Substitutions in an antibody Fv modelled against a death-on-curing family toxin

The target was a type II toxin-antitoxin system death-on-curing family toxin from Marinihelvus fidelis: MRNRAVFYWLDKPEILAQQRLLIDIYGGAHGVLNEGALDSTLARPVNLNAYEGVDDPCRLAACYGYGFAKNHCFVDGNKRVALVTMDVFLGLHDLDLCASEPEAVAIILALCTDDLNEDELARWLRLNTRPLD

The starting Fv, with VH and VL each numbered sequentially, was: VH: QVQLVQSGAEVKKPGSSVKVSCKASGYTFTSYNMNWVRQAPGQGLEWMGWIWLKYDLTYYNPKFKGRVTITADKSTSTAYMELSSLRSEDTAVYYCARGSIIRDKNYWGQGTTVTVSS VL: DIVMTQSPDSLAVSLGERATINCRSSQSLLGLSGIDYLEWYQQKPGQPPKLLIYKASTRASGVPDRFSGSGSGTDFTLTISSLQAEDVAVYYCFHQDLMQATFGGGTKVEIK

A model of the two together, with the target as the first chain:
């Protein structure tokens, strides 16, 4: 494989830790609302890569972000988990999401109101992501 | 020019606390994470924790959880590490280190010597 | 928790000879896509550490070609192909993921 598209996939303990920390900072209730939704949200980017050949880290990050914003995995903090998870995934692959936090929050809200779809999220990530040097 | 400048040496009594500062310059402070690493005399490097500055999220080595607090002041581009309930084995040089989000600590502070005298 | 074990604890090597330092992790560091998230740091007396190698085998900017990293999974090696006087230092392997980070115990390299 030329310039191997190697991905560090996020697992459940990492996402649970993120939700806990975000609730401690911003308020709300800890906990998983829907375990099945959490499992499917974590599996979908892996399946896009494995079965559809998706090698774009921004597209894979968007898959995580869309899932966490829309699938209601947690009691609270789903939008913040969506944003942070995309940023963590990109960072693990040497990419910096360089949009301001208010702009990123607005993009996640647009997903939640169906004013933005998953492909449009991926495009926004490509426009707002740069390599770490 | 990226630069991390730490506060001066400290001598502390057992049971007290110490707060070490790390002033960053030459880059966008919130685009990178800040780590704290210590080294006791004649010993190896020991990672203490980090802060994800964009989100004010902190992660700690479980060995230090409950005694260490990592914070930052974005307006002064300064990170802080506070270690409480000091013991003689906390005598060490304390380093701040900047990397990418998770890895690649390319820039290190000069180190701050903390001596806990019995 | 991941434990990083280095060997030997110290090593004396003649100038111009090869130095070999080993690092073993208690768990595989190999990501699903084939990258090992293992780093090597050099620390000279009285100085902060300096990054030498990341992703197990990639040299950081400005690091001389005599430094090379190899290995995968749980077993890793730092090689200095021709030891120079300025290479006297302690060398640490290191792994970090989102929730934890660990240095190896260090290997002191001296000139024989």
């Amino acid at each position: 494989m030329r310039n191997r598209a190697v991905f560090y996939w996020l697992d459940k303990p990492e996402i649970l830790a993120q939700q806990r920390l975000l609730i401690d900072i911003y308020g709300g209730a800890h906990g998983v609302l829907n375990e099945g939704a959490l499992d499917s949200t974590l599996a979908r980017p892996v399946n896009l890569n494995a079965y559809e050949g998706v090698d774009d880290p921004c597209r894979l990050a968007a898959c995580y972000g869309y899932g966490f914003a829309k699938n209601h995995c947690f009691v609270d903090g789903n939008k913040r988990v969506a944003l942070v998870t995309m940023d963590v995934f990109l960072g693990l692959h040497d990419l910096d999401l360089c949009a301001s936090e208010p702009e990123a929050v607005a993009i996640i809200l647009a997903l939640c109101t169906d004013d933005l779809n998953e492909d449009e999220l991926a495009r926004w990530l490509r426009l707002n992501t740069r390599p770490l040097d | 020019q990226v630069q991390l400048v730490q506060s001066g040496a400290e001598v502390k009594k057992p049971g007290s606390s110490v707060k070490v500062s790390c002033k960053a310059s030459g880059y966008t402070f919130t685009s990178y994470n800040m780590n704290w690493v210590r080294q006791a005399p004649g010993q190896g490097l020991e990672w203490m924790g980090w802060i994800w500055l964009k989100y004010d999220l902190t992660y700690y080595n479980p060995k230090f959880k409950g005694r260490v607090t990592i914070t930052a002041d974005k307006s002064t581009s300064t990170a802080y590490m506070e270690l409480s309930s000091l013991r003689s084995e906390d005598t060490a040089v304390y380093y701040c280190a900047r990397g990418s989000i998770i890895r690649d600590k390319n820039y290190w502070g000069q180190g701050t010597t903390v001596t806990v005298s019995s | 928790d991941i434990v990083m074990t280095q060997s030997p604890d110290s090593l004396a090597v003649s100038l111009g000879e090869r130095a070999t330092i080993n690092c073993r992790s208690s768990q595989s560091l190999l990501g699903l896509s084939g990258i090992d998230y293992l780093e090597w740091y050099q620390q000279k007396p009285g100085q902060p550490p300096k990054l030498l190698i990341y992703k197990a085998s990639t040299r950081a900017s400005g690091v001389p070609d005599r430094f090379s990293g190899s290995g995968s999974g749980t077993d890793f090696t730092l090689t200095i192909s021709s030891l120079q006087a300025e290479d006297v230092a302690v060398y640490y392997c290191f792994h970090q993921d989102l929730m934890q980070a660990t240095f190896g115990g260090g290997t002191k390299v001296e000139i024989k």

All structures and binding outcomes described here were predicted by computer, not measured.

The first trial combined phenylalanine in place of VH Trp52, lysine in place of VL Leu30 and valine in place of VL Leu98. Predicted binding was far weaker than for the starting design, which remained the running best. Trp52 had rested against target Val84, Asp87 and Val88, and Leu98 against target Glu14, Gln18 and Val88, while Leu30 had no stable contact. The variant could not be placed reliably, and the responsible substitution could not be identified from this trial.

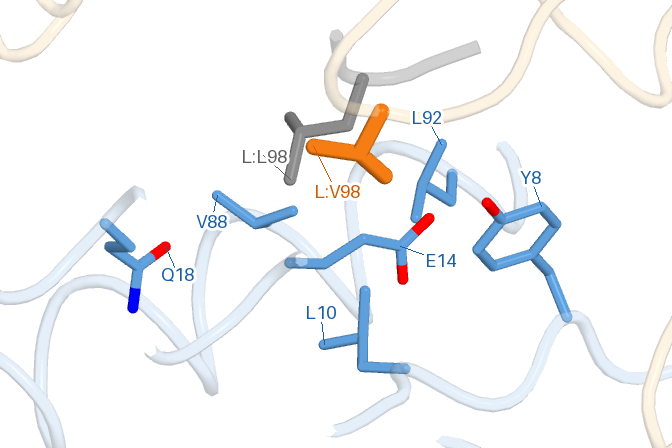
Valine in place of VL Leu98 near target Glu14, Gln18 and Val88, with the old side chain gray, the new one orange and target residues blue. Here and below, any dashes link polar atoms that lie close in one sampled model; some don't hold up in repeat predictions, and the text doesn't count them.

Serine in place of VH Asn106 ranked worse and was discarded. This CDR-H3 asparagine had no lasting contact with the target, yet the variant's binding mode became uncertain. An effect on loop shape was possible, but the contacts offered no explanation.

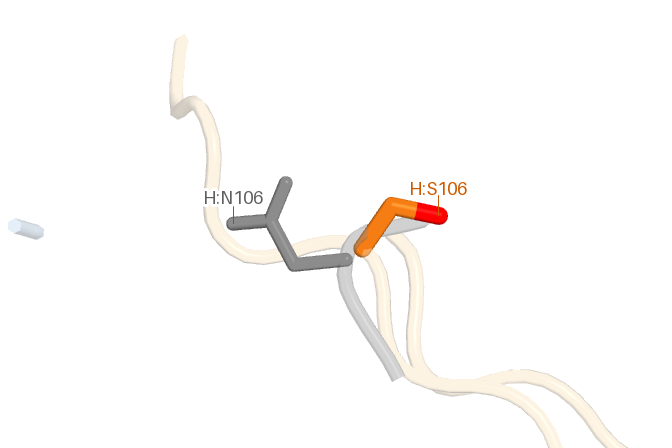
Serine in place of VH Asn106, overlaid on the earlier pose, with no target residue close enough to draw.

Lysine in place of VL Leu30, now tested alone, was predicted to diminish binding greatly and was dropped. Again no dependable pose emerged, so this substitution could have sufficed for the first trial's result. Since Leu30 did not consistently touch the target, it may instead have supported the conformation of CDR-L1.

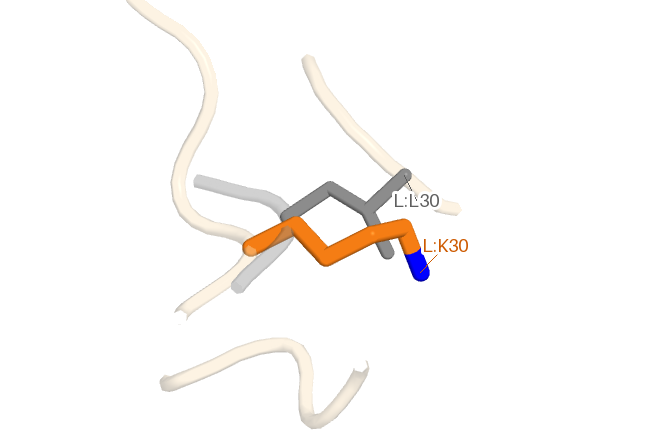
Lysine in place of VL Leu30, overlaid on the earlier pose, with no target residue in range.

The next trial put asparagine in place of VH Tyr55, serine in place of VH Tyr59 and leucine in place of VL Ile35. The modelled interaction became much weaker, and none was kept. Tyr55 had packed against target Leu83 and Asp87 and hydrogen-bonded to the latter, Tyr59 had grazed target Leu21, and Ile35 had met target Val6. Losing aromatic surface was a plausible cause, although the grouped substitutions and unresolved pose left this open.

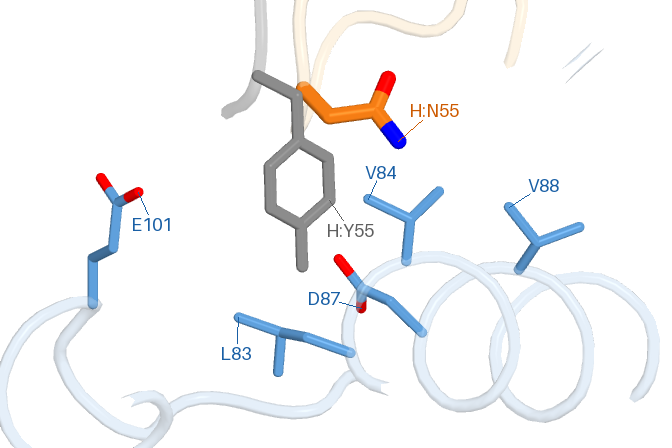
Asparagine in place of VH Tyr55 near target Leu83, Val84 and Asp87.

With tyrosine in place of VL Leu98, predicted binding was stronger, and the variant became the running best. Where leucine had touched target Glu14, Gln18 and Val88, tyrosine lay along target Ala17, Gln18 and Leu21 and hydrogen-bonded to Gln18. Elsewhere, VH Leu57 traded target Leu22 for Tyr26, and VH Arg103 reached target Leu132. The gain may have reflected this resettling as much as the new hydrogen bond.

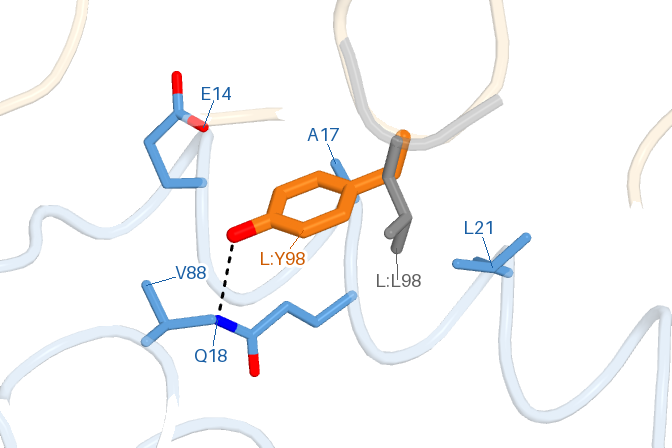
Tyrosine in place of VL Leu98 beside target Ala17, Gln18 and Leu21, with the old binder overlaid on the new pose.

Lysine in place of VH Asn33 ranked far better and was carried forward. Neither residue engaged the target steadily, but CDR-H2 contacts shifted: VH Tyr55 gained target Val84, VH Trp52 exchanged Val84 for Asp87, and VH Leu57 regained Leu22 while losing Ile25. Lysine may have repositioned neighbouring loops or complemented the target's acidic surface from a distance, but no direct contact accounted for so large a change.

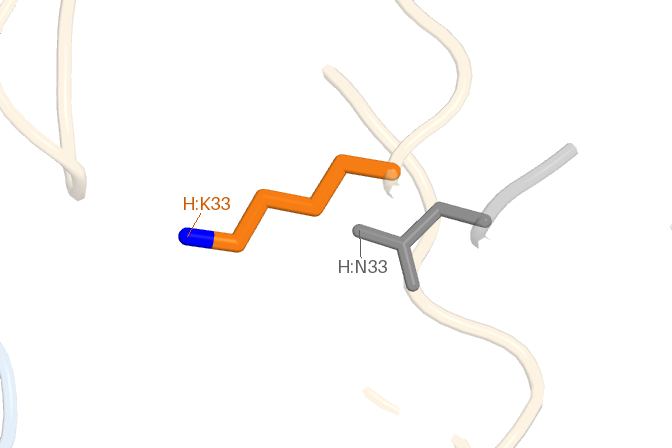
Lysine in place of VH Asn33, with no target residue near enough to show.

Proline in place of VH Arg103 made the Fv less likely to bind, by the model, so arginine stayed. In the running best it formed a salt bridge with target Asp94 and a hydrogen bond to the backbone of target Leu92. Proline, uncharged and unable to donate a hydrogen bond, made no stable contact, and VL hydrogen bonds to target Trp9 and Asp11 also disappeared. These losses probably outweighed the new packing by neighbouring CDR-H3 residues.

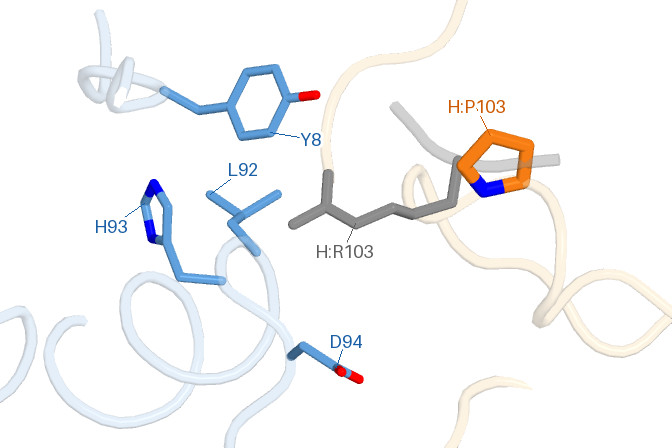
Proline in place of VH Arg103 near target Leu92, His93 and Asp94.

Valine in place of VL Tyr98 left predicted binding about the same, and the running best was retained. Tyrosine had by then settled against target Glu14, Gln18 and Val88, hydrogen-bonding to the backbone of Ile15. Valine contacted target Leu10, Glu14, Val88 and Leu92, and its backbone hydrogen-bonded to Glu14. One set of interactions apparently compensated for the other.

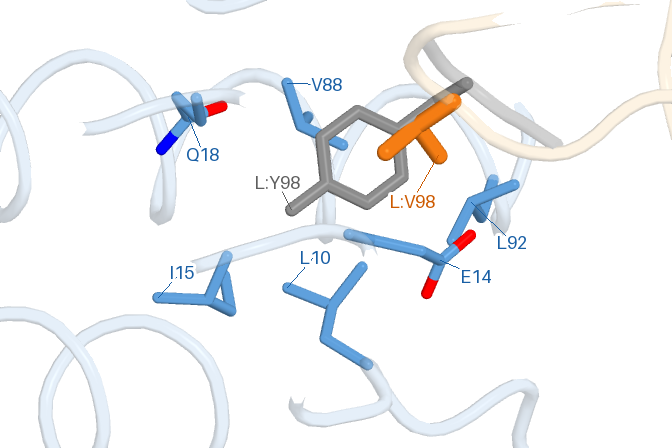
Valine in place of VL Tyr98 among target Leu10, Glu14, Val88 and Leu92.

Lysine in place of VH Leu57 ranked far worse and was rejected. Leucine had packed against target Leu22, within a hydrophobic patch that included Leu21 and Ile25. The variant had no trustworthy pose, but a charged amine would plausibly be costly to bury there.

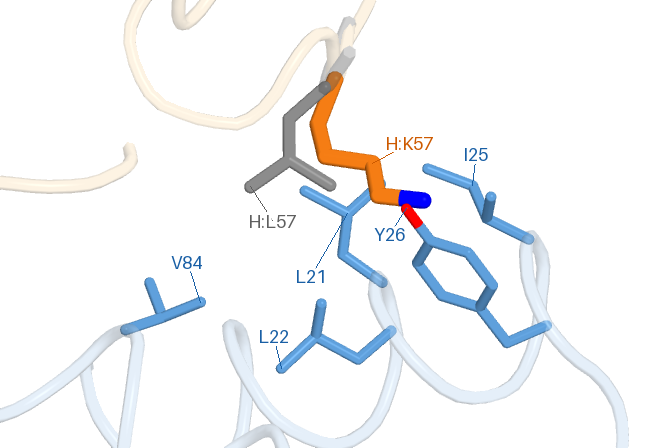
Lysine in place of VH Leu57, overlaid on the earlier pose near target Leu21, Leu22 and Ile25.

A further trial combined phenylalanine in place of VH Trp52, leucine in place of VH Gly99 and valine in place of VL Tyr98. The modelled interaction grew stronger, and all three entered the running best. Phe52 only brushed target Asp87, where tryptophan had packed against Asp87 and Val88, and Leu99, like glycine, made no steady contact. Val98 repeated its earlier interactions, while VH Ile101 gained target Tyr8 and VL Leu32 gained target Trp9. Because valine alone had been neutral, the VH substitutions probably contributed, although neither was isolated.

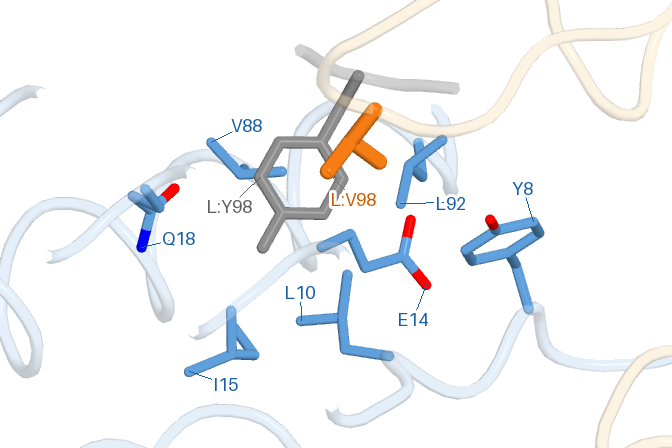
Valine in place of VL Tyr98, shown with target Leu10, Glu14, Val88 and Leu92.

Asparagine in place of VH Tyr27 ranked about equally and was not adopted. Tyrosine had scarcely reached target Asp133, whereas the asparagine's backbone hydrogen-bonded to it. VH Thr28 gained packing against target Leu132 as VH Tyr32 lost it, suggesting that contacts at the target's C-terminus were largely redistributed.

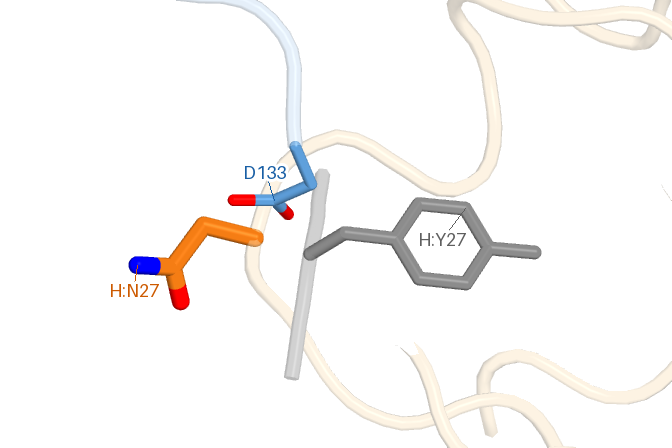
Asparagine in place of VH Tyr27 beside target Asp133, with the old binder overlaid on the new pose.

Isoleucine in place of VL Leu32 scarcely altered predicted binding, so leucine remained. Both isomers packed against target Trp9 and Asp11, and isoleucine's additional contact with target Val46 brought no evident benefit.

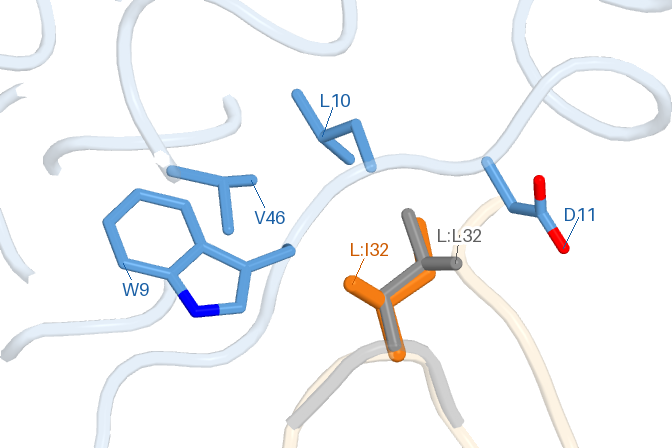
Isoleucine in place of VL Leu32 near target Trp9, Asp11 and Val46.

With leucine in place of VL Met99, predicted binding was much weaker, and methionine was kept. It had extended along a target helix, touching Glu14, Ala17, Gln18 and Leu21, whereas leucine reached only Glu14 and Ala17. VL Val98 also lost target Val88, and VH Tyr55 lost target Leu83. The site appeared to need the reach and flexibility of an unbranched chain, beyond hydrophobicity alone.

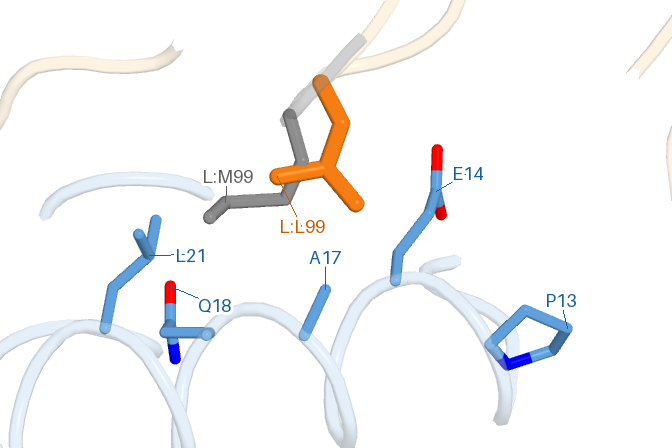
Leucine in place of VL Met99 along target Glu14, Ala17, Gln18 and Leu21.

Methionine in place of VH Tyr55, phenylalanine in place of VH Ile101 and arginine in place of VL Leu32 together ranked worse and were set aside. Met55 still touched target Asp87 but lacked tyrosine's hydrogen bond to it and its packing against Leu83 and Val84. Phe101 preserved contacts with target Tyr8 and Leu92, and Arg32 stayed against target Trp9 while forming a salt bridge with Asp11. The losses at VH position 55 were the likeliest cause, though this was not tested separately.

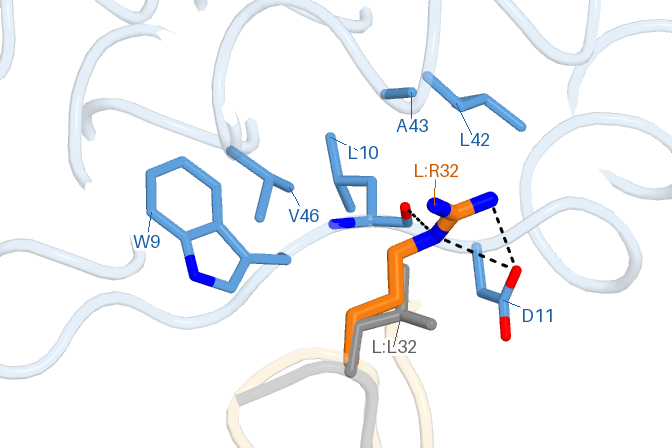
Arginine in place of VL Leu32 near target Trp9 and Asp11.

Glutamate in place of VL Val98 left the modelled interaction essentially unchanged and was not carried forward. It lost packing against target Glu14 and Leu92 but kept Leu10, Val88 and the backbone hydrogen bond to Glu14. That bond needs no particular side chain, which may partly explain the tolerance.

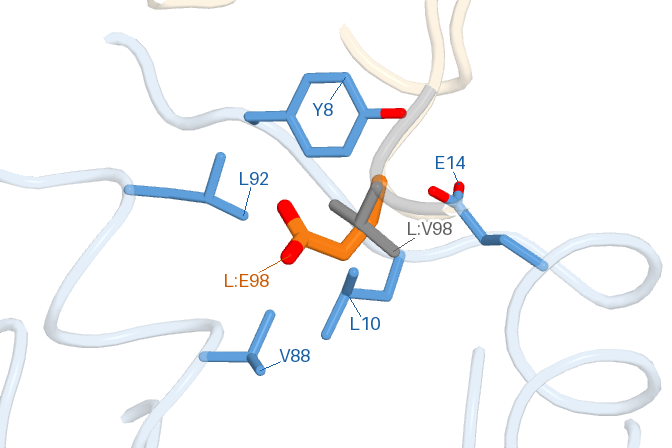
Glutamate in place of VL Val98 near target Leu10, Glu14 and Val88.

The best design overall, from the tenth trial, carried VH Lys33, Phe52 and Leu99 and VL Val98. It ranked far better than the starting design, with a confidently predicted interface.

Its sequence was: VH: QVQLVQSGAEVKKPGSSVKVSCKASGYTFTSYKMNWVRQAPGQGLEWMGWIFLKYDLTYYNPKFKGRVTITADKSTSTAYMELSSLRSEDTAVYYCARLSIIRDKNYWGQGTTVTVSS VL: DIVMTQSPDSLAVSLGERATINCRSSQSLLGLSGIDYLEWYQQKPGQPPKLLIYKASTRASGVPDRFSGSGSGTDFTLTISSLQAEDVAVYYCFHQDVMQATFGGGTKVEIK

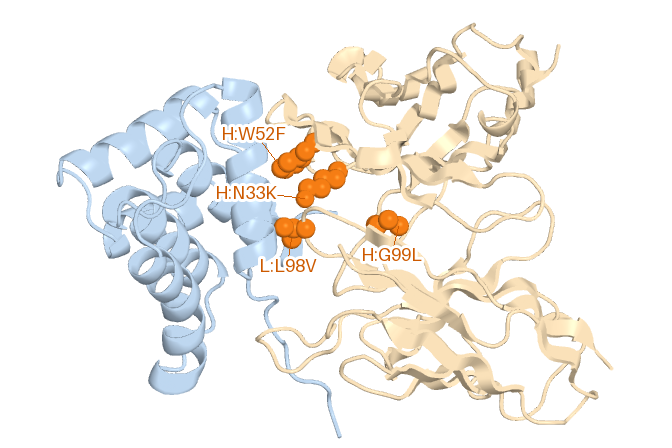
The final complex, with the target pale blue, the binder pale orange and side chains differing from the start as orange spheres.

Taken together, the predictions favored hydrophobic packing bordered by polar contacts to the target's aspartates. They supported leucine at VH 57 against target Leu21 and Leu22, a long, flexible methionine at VL 99 along the same helix, and arginine at VH 103 opposite target Asp94. Less directly, they supported tyrosine at VH 55, which both packed and hydrogen-bonded at target Asp87. VH Lys54 bridged target Asp87 and Asp96 but was never varied. Lysine at VH 33 was strongly favored despite lacking a steady contact, whereas VL 98, VL 32 and VH 27 allowed some variety. The substitutions to avoid were lysine at VH 57 or VL 30, leucine at VL 99, proline at VH 103 and serine at VH 106.